The target is a Sel1 repeat family protein from Sedimenticola.

Target sequence: MKPNRKLFLAAALAALISTPLHADLEAGLEAYAKGDHAEAYRQYKQAAEAGDVDAFGKLAGMYLYGVGTEKDYSKSYIWFGMAQHGGDKYAEKFKLAASSAMTLDKVKKAEEILAGYIKRLEE

Starting nanobody, numbered sequentially along its chain: EVQLVESGGGLVQAGGSLRLSCAASGSISSISIMRWYRQAPGKQRELVASILGETKTYYVDSVKGRFTISRDNAENTLYLQMNSLKPEDTAVYYCWDVDSRYGIIEYWGQGTQVTVSS

Predicted structure:
């Protein structure tokens, strides 16, 4: 896993004032443990969008299988791609699984979106 | 791949106690979510209890105060202590685990029968 150094600085400051660095991911895990998959999805999504790399694959998996949300192969592809970029060596297998259910045009579009996300993380 | 094997079921009188065990083999993360489910004759499988890690536990209302879920990560074993058993607790009890990486690939045991006589 390759953490984003800019996110570490911001997250460390937030942790000093009240909120743990991975609070949204932990809330998602607790919701999942209770069987509340919709809440787990909401928390994993929030964590992933805030740049918590440990949430990328979890969110992608929820889209792949339609757990807590409607199945969405394009979003699954993108978030497994984010996980792969972050060092998750298992993510490529599931990214390819998502692509097998997509048209070539949709895969090309998802790749463009993924490339844009990766560029923003590296700035 | 994970394999889960339940044991400890049996016949018990109402008010009695049983302790179920689930031995896990294969690669299990200490932060995984493990659960007990049960299925009574003619009913759908239902959640009974969940544990996240070793300390965060959750129970369905009908078993709160009577059942205790726990796990021993060193032995890769999940437990369900069942006290004050009632005839409506009669069911096949299943051990459940989910992979820790993505939290979506489920593993199930074959089940152990619990029968509570009145």
């Amino acid at each position: 896993m390759k953490p984003n150094r800019k996110l570490f600085l911001a997250a460390a400051l937030a942790a000093l004032i009240s909120t743990p660095l991975h609070a949204d991911l932990e809330a998602g895990l607790e919701a999942y443990a209770k069987g509340d998959h919709a809440e787990a999805y909401r928390q994993y999504k929030q964590a992933a969008e805030a740049g918590d790399v440990d949430a990328f694959g979890k969110l992608a998996g929820m889209y792949l299988y339609g757990v807590g949300t409607e199945k969405d192969y394009s979003k699954s592809y993108i978030w497994f791609g984010m996980a792969q970029h972050g060092g998750d060596k298992y993510a490529e297998k599931f990214k390819l699984a998502a692509s097998s259910a997509m048209t070539l045009d949709k895969v090309k579009k998802a790749e463009e979106i993924l490339a844009g996300y990766i560029k923003r993380l590296e700035e | 791949e994970v394999q889960l094997v339940e044991s400890g079921g049996g016949l018990v009188q109402a008010g009695g106690s049983l302790r179920l065990s689930c031995a896990a083999s294969g690669s299990i993360s200490s932060i995984s979510i493990m659960r007990w489910y049960r299925q009574a004759p003619g009913k759908q499988r239902e959640l009974v209890a969940s544990i996240l890690g070793e300390t965060k536990t959750y129970y369905v209302d009908s078993v709160k105060g009577r059942f205790t879920i726990s796990r021993d990560n060193a032995e890769n074993t999940l437990y369900l202590q069942m006290n004050s058993l009632k005839p409506e607790d009669t069911a096949v009890y299943y051990c459940w685990d989910v992979d820790s990486r993505y939290g979506i690939i489920e593993y199930w045991g074959q089940g152990t029968q619990v029968t509570v006589s009145s």

All structures and binding outcomes here are computer predictions, not measurements.

In the binder, Arg35 hydrogen-bonds to target Tyr32's backbone, Leu52 lies against target Leu29 and Glu30, Tyr58 meets target Ala33 and Lys34, and Trp96 grazes Tyr32. Is R35F/L52H/Y58N/W96S likely to harm binding?

Result: Yes, it is likely harmful. The mutant has no reliable placement on the target, and no single change can be blamed.

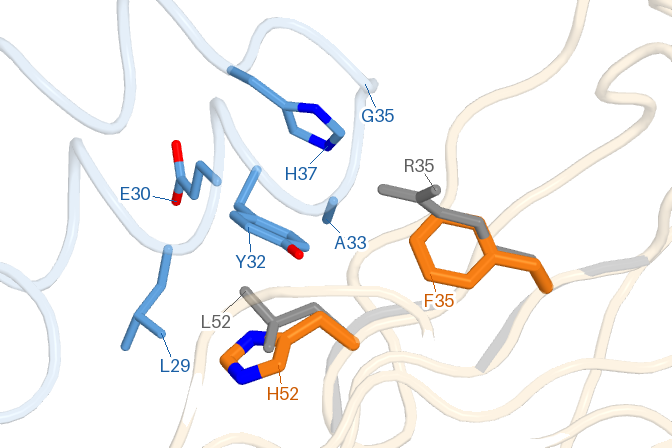
L52H and R35F overlaid on the earlier pose near target Leu29, Glu30 and Tyr32, with old side chains gray, new ones orange and target residues blue. The close-ups each come from a single predicted structure, whose polar contacts are dashed; a bond that most other predictions lack is treated as absent in the text.

Binder Ser50 hydrogen-bonds to target Ala33's backbone. Does S50Y reduce predicted affinity?

Result: Yes, it does, and the pose becomes uncertain. Perhaps the ring cannot fit among its present neighbors.

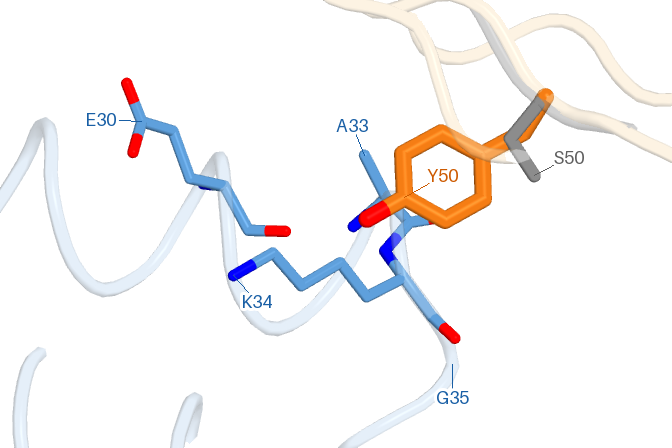
S50Y overlaid on the earlier pose beside target Glu30, Ala33 and Lys34.

Binder Val98, in CDR3, only brushes target Tyr32. After V98I, is the binder predicted to attach better?

Result: Yes, it attaches better in the model and becomes the running best. Ile98 sits against Tyr32, its extra carbon probably filling a gap beside the ring.

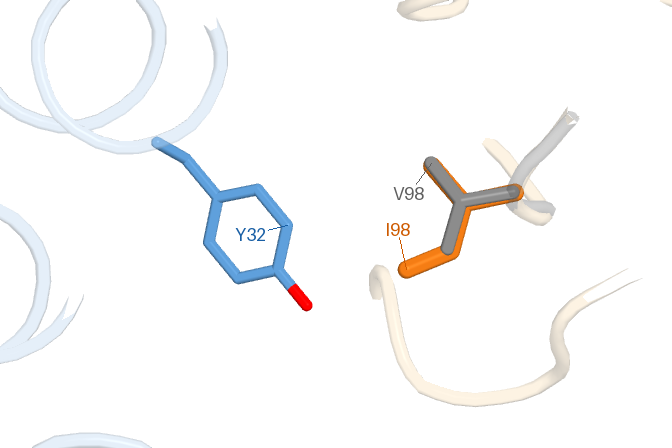
V98I beside target Tyr32.

Binder Ser32, in CDR1, has no lasting contact, while Arg35 and Ser50 bond to the backbone of target Tyr32 and Ala33. Is S32R/R35L/S50Y likely to be harmful?

Result: No, it is likely beneficial, and all three changes carry forward. The pose shifts. Arg32 forms a salt bridge with target Asp54, hydrogen-bonds to His22 and lies along Leu25 and Leu29. Leu35 and Tyr50 meet target Ala33, and Tyr50 hydrogen-bonds to Glu30. Tyrosine may fit now because Leu35 or the shift makes room, though credit belongs to the group.

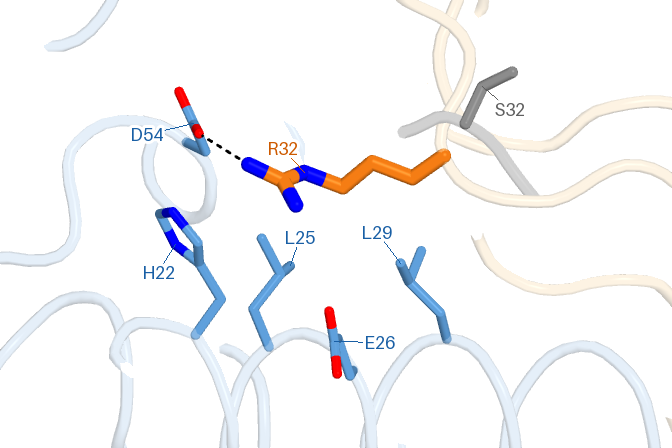
S32R near target His22, Leu25, Leu29 and Asp54, with the earlier binder overlaid on the new pose.

Binder Tyr58 touches target Lys34, Ile98 touches target Leu29 and Tyr32, and Asp99 pairs with target Lys58. Binder Tyr102 nestles among target residues including Gly57, Phe80 and Phe94, hydrogen-bonding to Asp88 and Ala91's backbone. Does Y58W/I98L/D99Y/Y102R reduce predicted affinity?

Result: Yes, sharply. Trp58 and Leu98 stay in contact, but the Lys58 salt bridge disappears and Arg102 finds no stable partner. Emptying the aromatic pocket plausibly contributes.

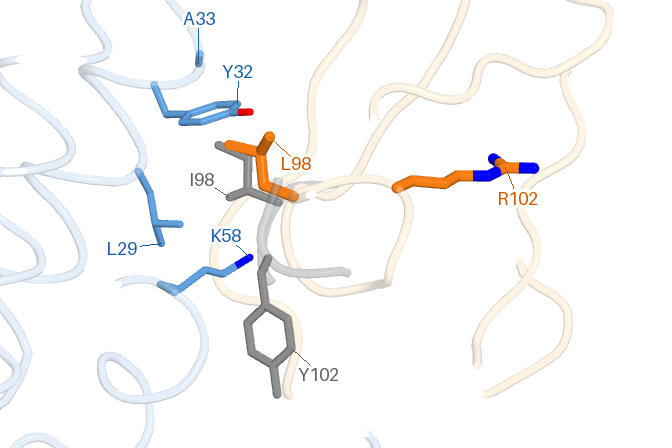
Y102R and I98L with target Leu29, Tyr32, Ala33 and Lys58, the earlier binder overlaid on the new pose.

Binder Tyr50 covers target Glu30 and Ala33 and hydrogen-bonds to Glu30. After Y50L, is the binder predicted to attach better?

Result: No, it attaches far less well in the model. Leu50 only skims target Glu30, Ala33 and Lys34, apparently lacking both the ring's reach and its hydroxyl.

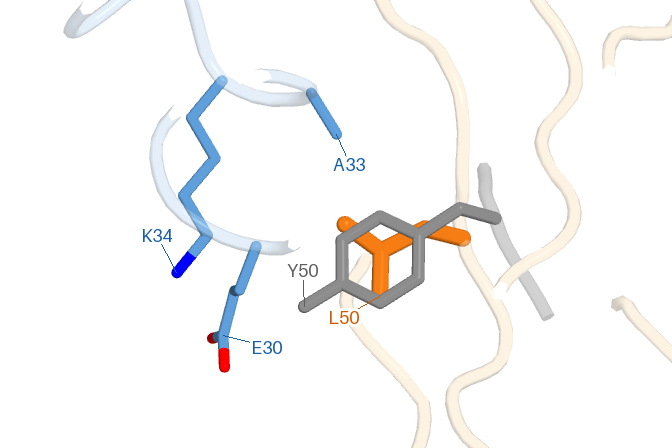
Y50L beside target Glu30, Ala33 and Lys34.

Binder Ser29 and Glu54 have no regular partners, Ile98 meets target Leu29 and Tyr32, and Ile104 meets target Tyr65 and Phe94. Is S29D/E54R/I98L/I104V likely to harm binding?

Result: No, it likely helps, and this mutant becomes the running best. Leu98 keeps the same partners, while Val104 settles against target Tyr32, Gly61 and Tyr65. Binder Asp29 and Arg54 make no lasting contact. A snugger hydrophobic fit is plausible, but no change is isolated.

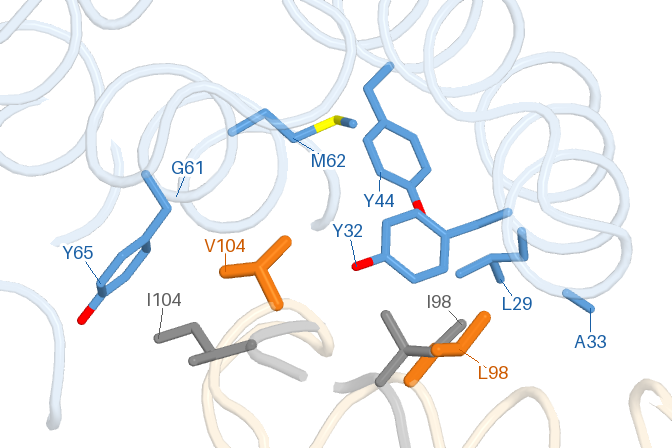
I104V and I98L among target Leu29, Tyr32, Gly61 and Tyr65.

Binder Ile33 rests on target Leu29, Leu52 rests on target Glu26 and Glu30, and Tyr102 fills its pocket. Does I33R/L52P/Y102F reduce predicted affinity?

Result: Yes, greatly, leaving no dependable pose. Arginine brings charge to a nonpolar contact, proline constrains the backbone, and phenylalanine lacks tyrosine's hydroxyl; any could matter.

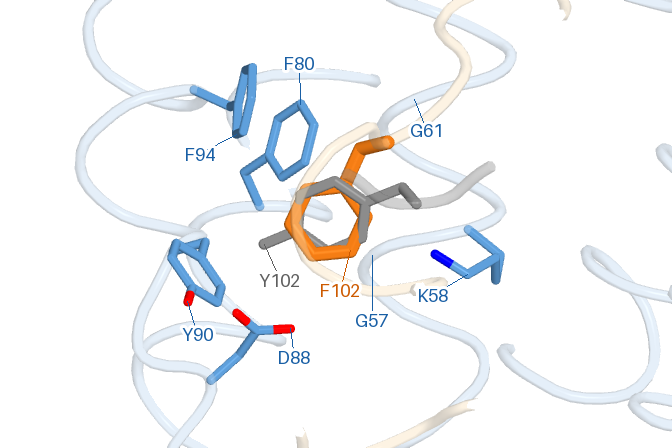
Y102F among target Gly57, Phe80, Asp88 and Phe94.

Binder Tyr50 bonds to target Glu30, Asp99 to target Lys58, and Tyr102 to target Asp88 and Ala91. After Y50I/D99Q/Y102M, is the binder predicted to attach better?

Result: No, it fares much worse, and the model cannot place it with confidence. Losing two rings, their hydroxyls and a charge together probably removes too many anchors.

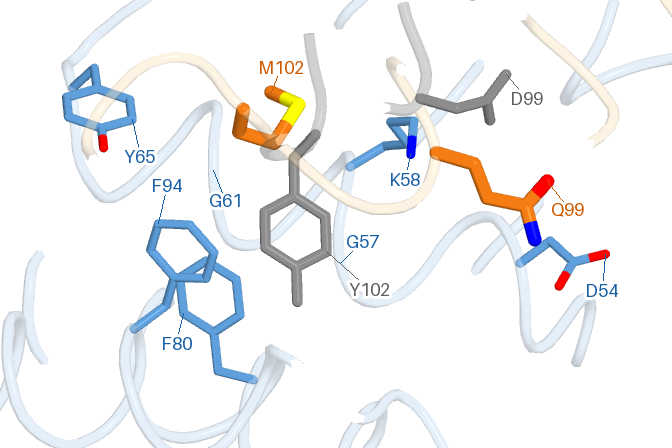
Y102M and D99Q near target Lys58, Phe80 and Phe94.

Binder Asp99 forms a salt bridge with target Lys58. Is D99Y alone likely to be harmful?

Result: Yes, it is likely harmful. Tyr99 merely grazes target Lys58 and Asp88, and binder Val104 loses target Tyr32. A neutral ring seems a poor substitute for the charge pair.

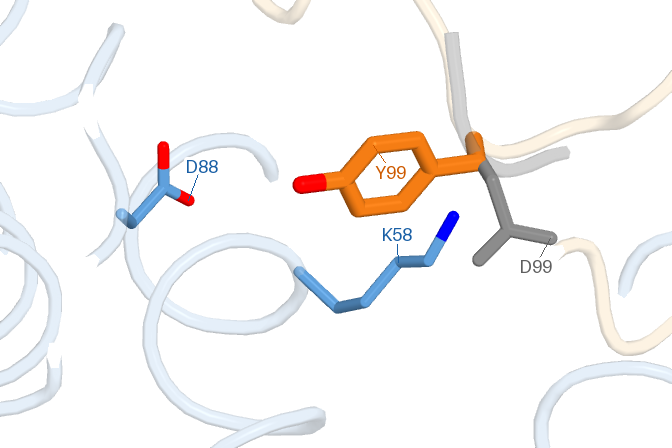
D99Y near target Lys58 and Asp88.

Binder Gly103 lightly touches target Tyr32. Does G103L reduce predicted affinity?

Result: Yes, it does. Leu103 gains contact with target Tyr32 and Met62, but binder Tyr102 loses its bond to Ala91, and Val104 leaves Tyr32 and Gly61. The added bulk seems to displace its neighbors.

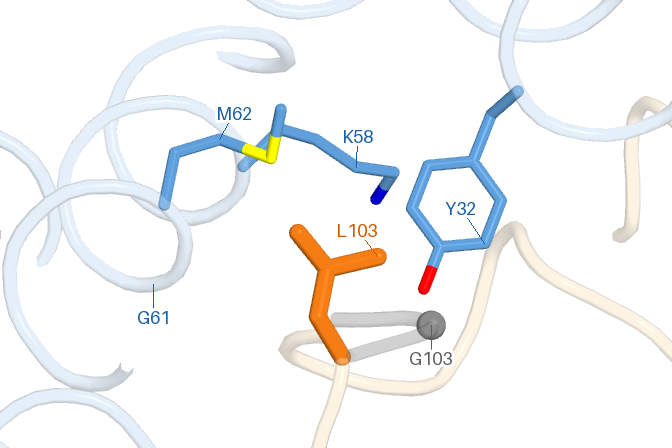
G103L beside target Tyr32, Gly61 and Met62.

In the running best, Tyr50 spans target Glu30, Ala33 and Lys34, still bonded to Glu30. After Y50L in this setting, is the binder predicted to attach better?

Result: No, again far less well, now without a trustworthy pose. The same loss in two settings suggests that hydrophobicity alone cannot replace this tyrosine.

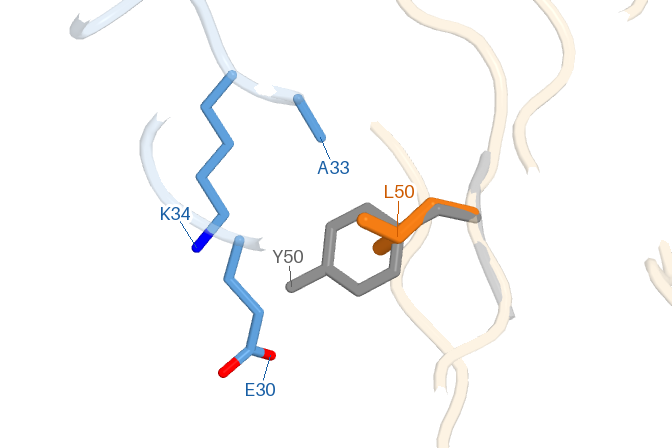
Y50L overlaid on the earlier pose beside target Glu30, Ala33 and Lys34.

Binder Tyr102 contacts target Gly57, Phe80 and Phe94 and hydrogen-bonds to Asp88 and Ala91. Is Y102Q likely to harm binding?

Result: Yes, it likely does. Gln102 still bonds to target Asp88 and touches Tyr90 and Phe94, but loses Gly57, Phe80 and Ala91. An amide apparently supplies part of the polar role without filling the pocket.

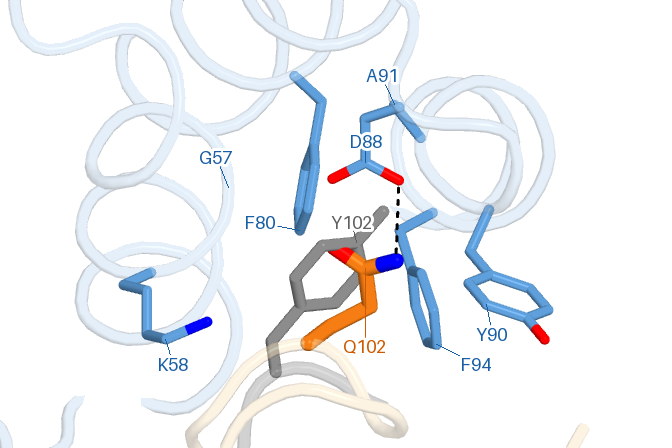
Y102Q among target Phe80, Asp88, Tyr90, Ala91 and Phe94.

Binder Tyr50 holds target Glu30, Leu98 meets target Leu29 and Tyr32, Arg101 has no consistent partner, and Ile105 meets target Tyr65 and Phe94. Does Y50S/L98P/R101Y/I105L reduce predicted affinity?

Result: Yes, it does, and the pose moves. Ser50 bonds to target Ala33's backbone, Pro98 keeps only Tyr32, Tyr101 makes glancing contact, and Leu105 disengages. Binder Arg32 loses its salt bridge to target Asp54, so the cost may extend beyond the changed positions.

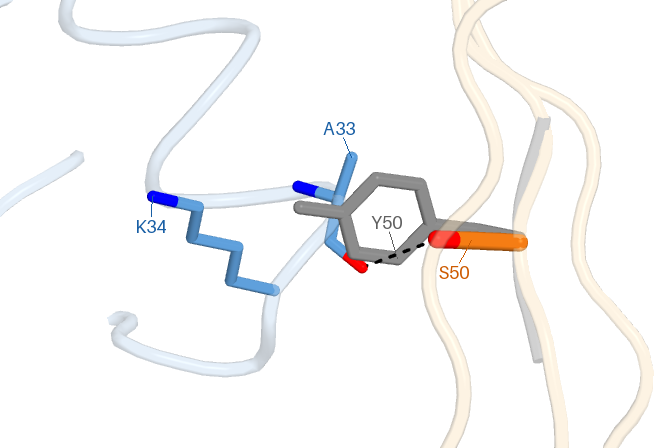
Y50S beside target Ala33 and Lys34, with the earlier binder overlaid on the new pose.

Binder Leu52 touches target Glu26 and Glu30, Leu98 and Val104 both meet target Tyr32, and Tyr102 occupies its pocket. After L52N/L98I/Y102L/V104T, is the binder predicted to attach better?

Result: No, it attaches far less well in the model, with no convincing pose. Isoleucine served at 98 earlier, so suspicion falls on the lost ring and the two newly polar side chains.

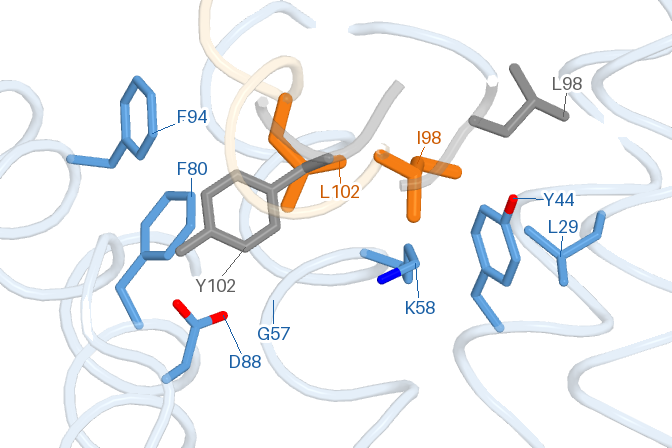
Y102L and L98I near target Leu29, Phe80, Asp88 and Phe94.

Binder Tyr50 bonds to target Glu30, Tyr58 lies on target Lys34, and Leu98 meets target Leu29 and Tyr32. Is Y50F/Y58K/L98F likely to be harmful?

Result: Yes, likely very harmful, and no secure pose emerges. Phe50 lacks the hydroxyl, the binder's new lysine may repel target Lys34, and Phe98 may crowd its site; these effects cannot be separated.

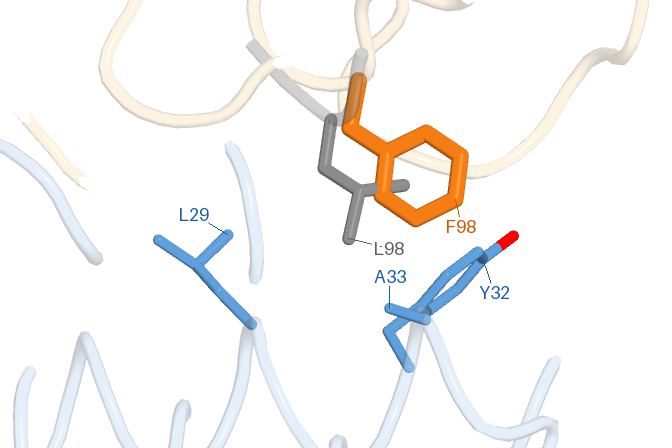
L98F near target Leu29, Tyr32 and Ala33.

The overall best carries S29D/S32R/R35L/S50Y/E54R/V98L/I104V. It is predicted to bind far better than the start, with a confidently modelled interface.

Final sequence: EVQLVESGGGLVQAGGSLRLSCAASGSIDSIRIMLWYRQAPGKQRELVAYILGRTKTYYVDSVKGRFTISRDNAENTLYLQMNSLKPEDTAVYYCWDLDSRYGVIEYWGQGTQVTVSS

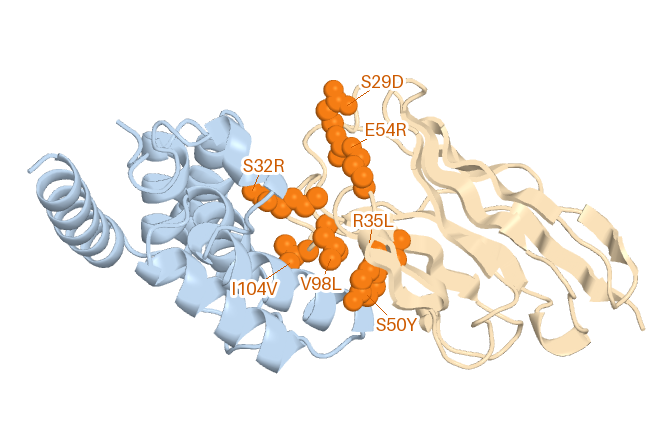
The final complex, with the target pale blue, the binder pale orange and side chains that differ from the start as orange spheres.

What does this target want? The predictions favor a tyrosine at binder position 102, filling the pocket by target Phe80 and Phe94 and bonding to Asp88 and Ala91. They favor another at 50, bonding to target Glu30, though it helps only in the shifted pose that comes with binder Arg32 and Leu35. Between these rings, they favor moderate aliphatic side chains: leucine or isoleucine at 98, with binder Val104 and Ile105, covering target Leu29, Tyr32, Tyr65 and Phe94. Binder Asp99 supplies a negative charge for target Lys58, and Arg32 a positive one for target Asp54, although the arginine is never tested alone.

The predictions disfavor replacing either tyrosine in this pose, giving up the charge at 99, and adding bulk at Gly103, where new contacts come at the expense of existing ones.